# Reshaping a nanobody against an Ignavibacteriota nucleotidyltransferase

The starting design is a 119-residue nanobody that lies across a helical face and neighbouring strands of an Ignavibacteriota nucleotidyltransferase, possibly a single domain of that protein. All structures and binding effects described here are computed, not measured.

Target sequence: MAEIPDNVKNIIEKLISKLEINQIRIDKAILFGSYAEGKYDEWSDIDLALVSKDFSGSRFYDNLKVLDAALDIDSGISPMTYLPDDFTPDNLFVRDILRKGIQIR

Starting nanobody: QVQLVESGGGLVQAGGTLKLSCAASGSTSGIYYMAWYRQAPGKQRELVASITADGITAYADSVKGRFTISKDNAENTLYLRMNSLKPEDTAVYYCKARQIYRDRLYKYWGQGTQVTVSS

Backbone model:
Amino acid sequence: MAEIPDNVKNIIEKLISKLEINQIRIDKAILFGSYAEGKYDEWSDIDLALVSKDFSGSRFYDNLKVLDAALDIDSGISPMTYLPDDFTPDNLFVRDILRKGIQIR
Amino acid sequence: QVQLVESGGGLVQAGGTLKLSCAASGSTSGIYYMAWYRQAPGKQRELVASITADGITAYADSVKGRFTISKDNAENTLYLRMNSLKPEDTAVYYCKARQIYRDRLYKYWGQGTQVTVSS
């Protein structure tokens, strides 16, 4: 299992806390991409899948809303948002996240 | 697919001003985030400024108050206006974009433009 840098964990927890203060309850948070695979550089995005019933269901809008919340924490956070019903292995991108990702929440 | 091309770099004296451009072409629908990064000789690449599709900006502490990021949606062009330039701003400046297309995340980098600030 890849080790996650402590600052990355801290950044993710700060984002989750900020989202929950704004009434977006996070059901799951899964790190994926280069950080989950141990292939990251200092300029790599923090790719984060977020699952919440409180998202609107428009991924473009929901990603943008999460990114806006993340900008004063770390603008390298790269969210992918999902309603719970959309976070299933039938979606090949989600399947890769479930297979290779590191669950944070 | 998206292509990013930077321009506007050059040699400028300390205290001077430059405006960088990054033209985005190709299938640009779904771009939700653009940013400027820079890499000085012997240093790692660092974030300079970012802007979201709805206009929310963020800046590195080292450039706040001196640099302004903006975008022209009609021209699909990202800008960085750099005022009060210092020798430590010398770097290759790179444009980056993140796109949501068909439920996938895509990321793009430009090739960079050199900015050199002489004392």

Numbering is sequential along each chain, with no antibody scheme. The binder's CDR1 and CDR2 loops cover the target's hydrophobic F60, L64, L67 and L71. CDR3 brings K96, R98 and K107 to the target's acidic D45, and pairs D103 with target R59.

Each candidate changes the binder and is compared with the template, the best design so far.

## 1. K96G

In CDR3, K96 forms a salt bridge with target D45. What happens without its side chain?

Result: The candidate scores below the template. Glycine makes no steady contact, and binder T52 loses its hydrogen bond to target D68. New packing elsewhere apparently cannot make up for the missing charge pair.

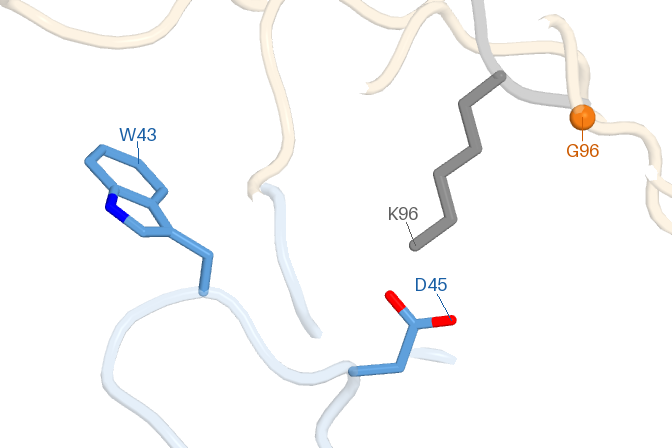
K96G near target W43 and D45, with the old side chain gray, the new one orange and target residues blue. Throughout, dashed lines are the polar contacts of just the one model drawn; the text counts only contacts that most of the models share.

## 2. I56V

I56 in CDR2 rests against target D68 and L71. Does one carbon fewer matter?

Result: The prediction is about level, so the template stays. Valine reaches both partners, suggesting that the extra carbon adds little.

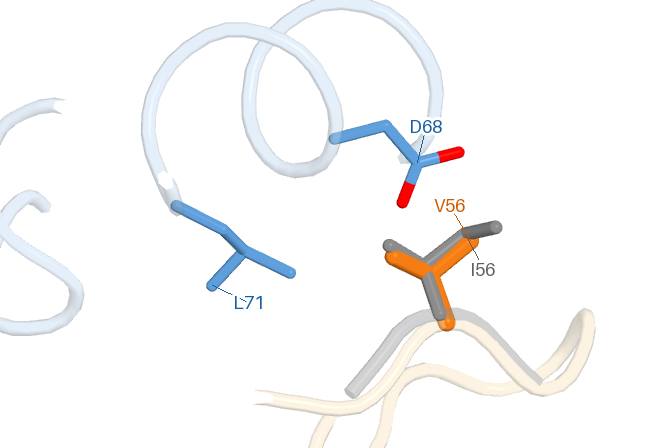
I56V with target D68 and L71.

## 3. A58K

A58 in CDR2 has no steady contact with the target. How does a long, positive side chain fare there?

Result: It comes out ahead in the prediction, and A58K enters the template. K58 packs against target L71 and forms a salt bridge with D72. Lysine's hydrocarbon stem and charged tip seem to suit this pair of neighbours, even though binder T52 and I56 let go of L71 and T52 loses its hydrogen bond to D68.

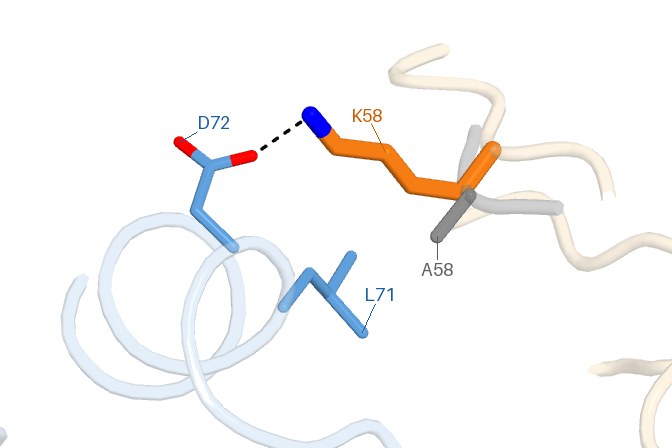
A58K with target L71 and D72.

## 4. Y33R+R104K

Y33 in CDR1 lies on target L67, and R104 in CDR3 on target F93. What do arginine and lysine do in their places?

Result: The candidate scores far below the template, and no reliable binding pose emerges. A charge placed against the hydrophobic L67 is a plausible cause, but the two changes cannot be separated.

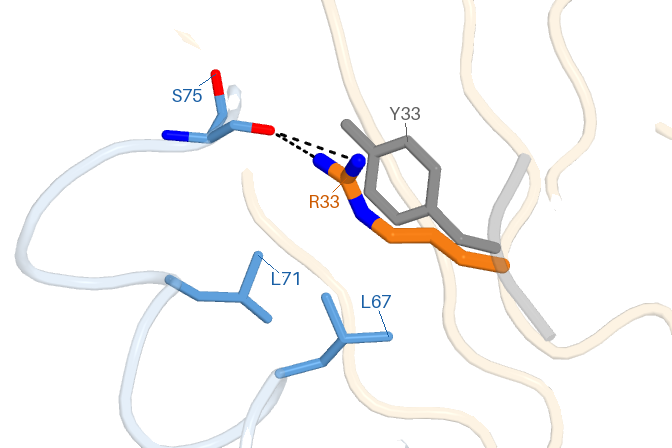
Y33R with target L67, L71 and S75.

## 5. R104W

What if R104, which leans on target F93, becomes aromatic?

Result: The two designs score about alike, and the template is kept. W104 also packs against F93. Binder L105 settles onto target M80 while T52 leaves target L64, so the shifts may cancel.

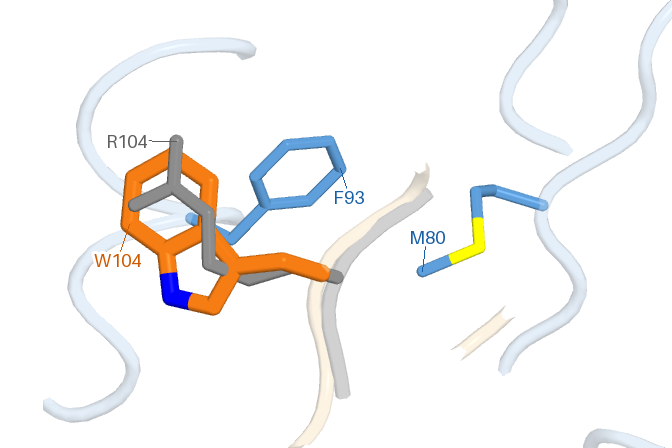
R104W with target M80 and F93.

## 6. I31R

I31 in CDR1 only grazes target F60. How does arginine compare?

Result: It comes out far behind in the prediction, with no dependable pose. So light a contact does not explain the drop. Arginine may sit poorly beside the hydrophobic patch, or isoleucine may support the loop's shape.

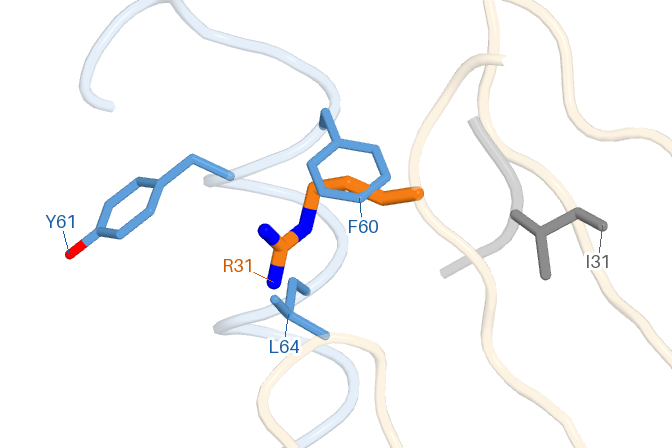
I31R, laid onto the earlier design's pose, with target F60, Y61 and L64.

## 7. Y33L+I100L

Y33 touches target L67, and I100 in CDR3 touches target N63. What does leucine at both positions bring?

Result: The score is essentially unchanged, and neither change is kept. L33 still meets L67, L100 trades N63 for target R59, F60 and M80, and binder L105 packs against M80. A longer list of contacts need not mean stronger predicted binding.

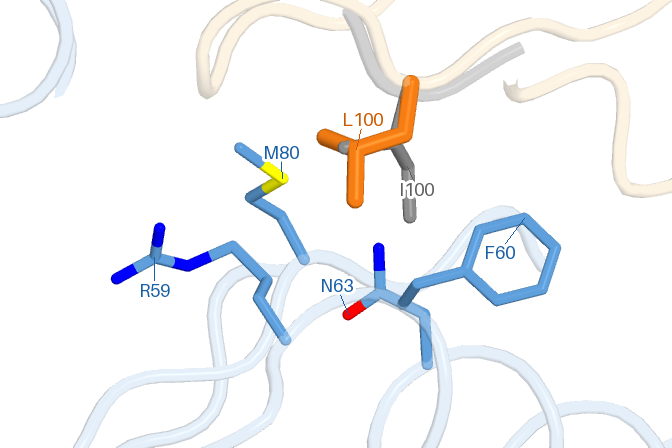
I100L with target R59, F60, N63 and M80.

## 8. R98K+D103W

R98 forms a salt bridge with target D45, hydrogen-bonds to the backbone of S75 and I77, and packs against S78. D103 pairs with target R59. How do lysine and tryptophan fare?

Result: Together they score below the template. K98 keeps the salt bridge and backbone bonds and adds a hydrogen bond to S78, whereas W103 merely brushes R59 and its surroundings. The lost charge pair at 103 is the likelier cause, though neither change is tested alone.

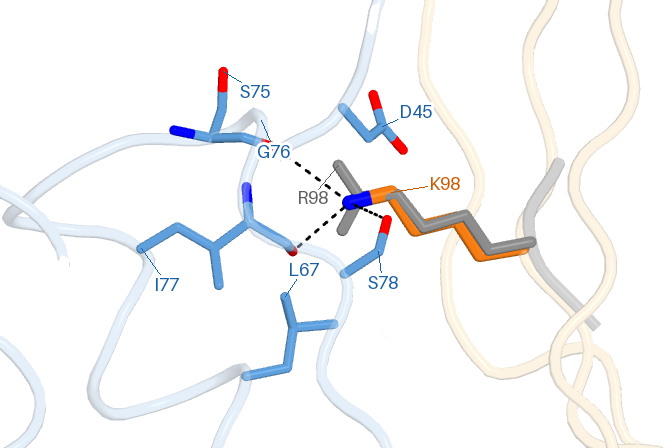
R98K with target D45, L67, S75, G76, I77 and S78.

## 9. R98Y+L105F

R98 holds that same polar network, while L105 in CDR3 lightly touches target F32, D47, S78, M80 and F93. What follows when both become aromatic?

Result: The pair comes out behind in the prediction. Y98 packs against target L67 and F105 against M80, but the salt bridge and backbone bonds at 98 disappear. The added packing is probably a poor exchange for them.

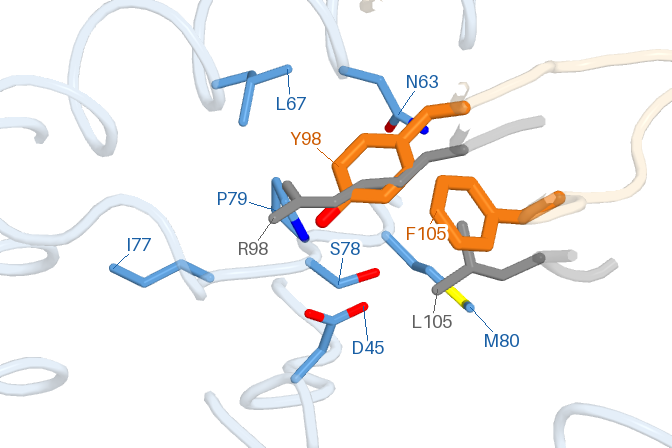
R98Y+L105F with target D45, N63, L67, I77, S78, P79 and M80.

## 10. Y33F+R104W

Y33 sits on target L67, and R104 on target F93. What if one loses its hydroxyl and the other becomes tryptophan?

Result: This candidate scores above the template and replaces it, carrying A58K+Y33F+R104W forward. F33 stays on L67, and W104 spans target L92 and F93. Binder I56, I100 and L105 gain packing against target L71, R59 and M80, respectively.

Both new side chains plausibly suit their hydrophobic partners. R104W alone made little difference, so the gain may come from Y33F or from the combination.

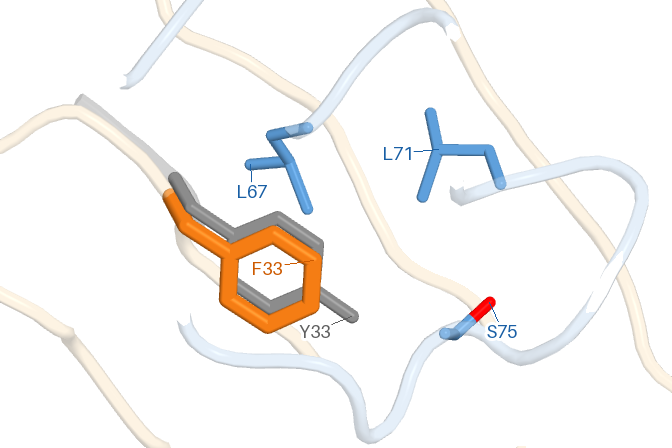
Y33F with target L67, L71 and S75.

## 11. D54Y

D54 in CDR2 packs against target L64 and sits near the like charge of target D68. What does a neutral ring do here?

Result: The prediction puts it behind the template. Y54 contacts target Y61 and L64, but binder T52 loses L67 and I56 loses L71. Disturbed packing along CDR2 may cost more than relieving the repulsion gains.

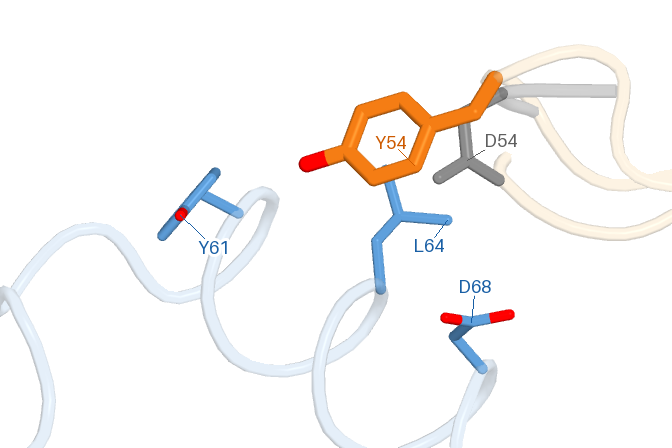
D54Y with target Y61, L64 and D68.

## 12. D54S+R98L

D54 lies by target L64 and D68, and R98 binds target D45 and the nearby backbone. How do serine and leucine compare?

Result: They score far below the template. S54 keeps L64 and hydrogen-bonds to D68, but L98 only skims D45 and S78. Losing arginine's polar network probably matters, although binder T52 and I56 also lose packing, as they did with D54Y.

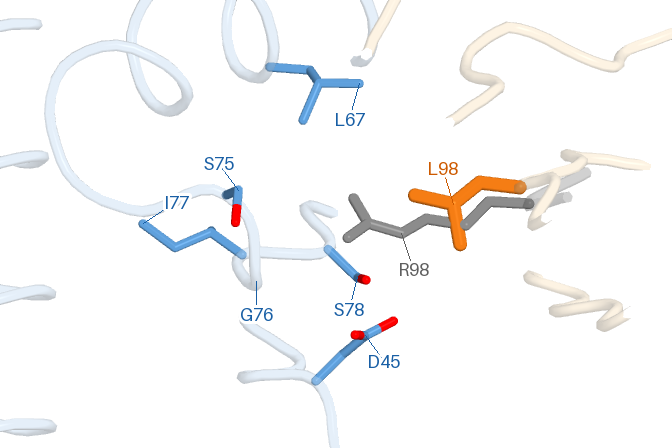
R98L with target D45, L67, S75, G76, I77 and S78.

## 13. D103N

D103 forms a salt bridge with target R59. What happens with a similar shape but no charge?

Result: Asparagine comes out behind in the prediction. A hydrogen bond to R59 replaces the salt bridge, and no other contact changes. This suggests that the negative charge itself counts.

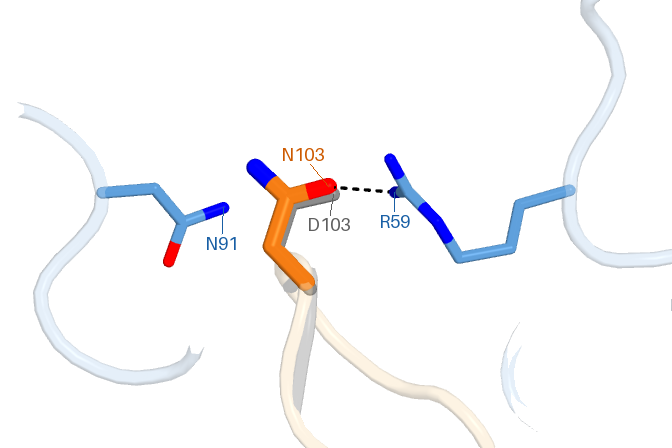
D103N with target R59 and N91.

## 14. K96R+I100S

K96 pairs with target D45, and I100 packs against target R59 and N63. What comes of a larger base and a small polar residue?

Result: The score falls far below the template's. R96 keeps the salt bridge, but S100 hardly reaches N63. Although binder D103 gains contact with target N91, R98, W104 and L105 each lose some packing. I100 may brace CDR3, though arginine's bulk at 96 could also contribute.

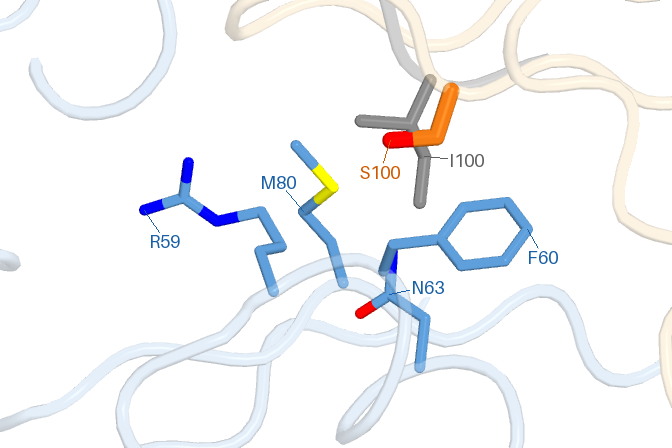
I100S with target R59, F60, N63 and M80.

## 15. G30A+K96S

G30 in CDR1 just brushes target F60, while K96 pairs with target D45. How do alanine and serine fare?

Result: This candidate comes out far behind in the prediction. A30 packs against F60, but S96 has no steady contact and binder L105 leaves target M80. The missing salt bridge echoes K96G, though replacing a flexible glycine may add to the cost.

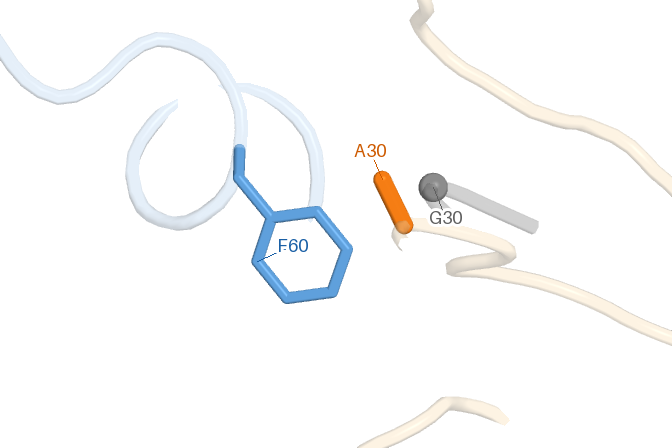
G30A with target F60.

## 16. D54V+K107G

D54 touches target L64, and K107 in CDR3 forms salt bridges with target D45 and D47. What is the effect of valine and glycine?

Result: The candidate scores far below the template. G107 has no steady contact, V54 barely meets L64, and binder T52, A53 and I56 all lose packing. The broken salt bridges and the loosened CDR2 could each be responsible.

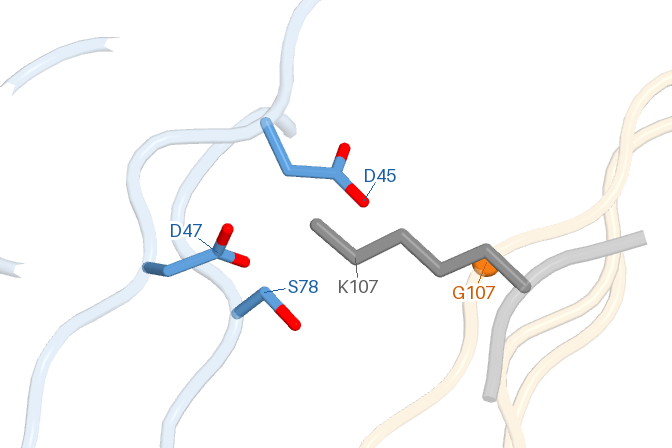
K107G with target D45, D47 and S78.

## The final design

The best design is candidate 10, with Y33F+A58K+R104W. It scores far above the start, and its predicted interface is moderately confident.

Final nanobody: QVQLVESGGGLVQAGGTLKLSCAASGSTSGIYFMAWYRQAPGKQRELVASITADGITKYADSVKGRFTISKDNAENTLYLRMNSLKPEDTAVYYCKARQIYRDWLYKYWGQGTQVTVSS

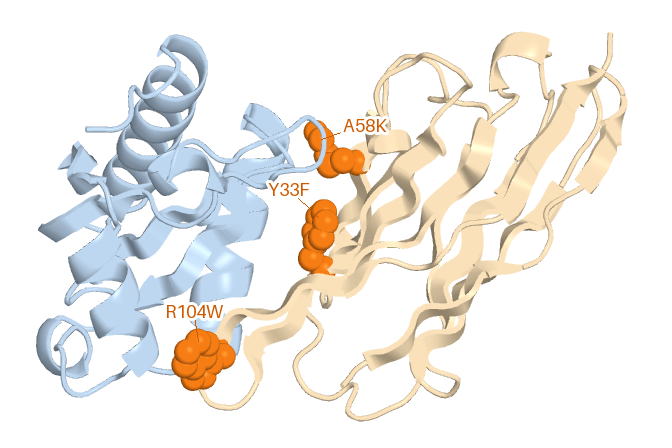
The final complex, with the target pale blue, the binder pale orange and side chains that differ from the start as orange spheres.

## What does this target want from a binder?

The predictions favor charges matched to the target's own: lysines at binder 96 and 107 for target D45 and D47, lysine at 58 for D72, and aspartate at 103 for R59. Position 98 appears to need a long, basic side chain that reaches both D45 and the backbone of S75 and I77.

Between these charges, they favor hydrophobic packing. The best-scoring combination has phenylalanine at 33 on target L67 and tryptophan at 104 on L92 and F93. Isoleucine or valine serves at 56, and position 100 seems to suit isoleucine or leucine.

They disfavor arginine at 31, possibly at 33 too, and the removal of CDR3's salt bridges. Every candidate replacing binder D54 also scores lower, despite its nearness to target D68, although only tyrosine is tested there alone.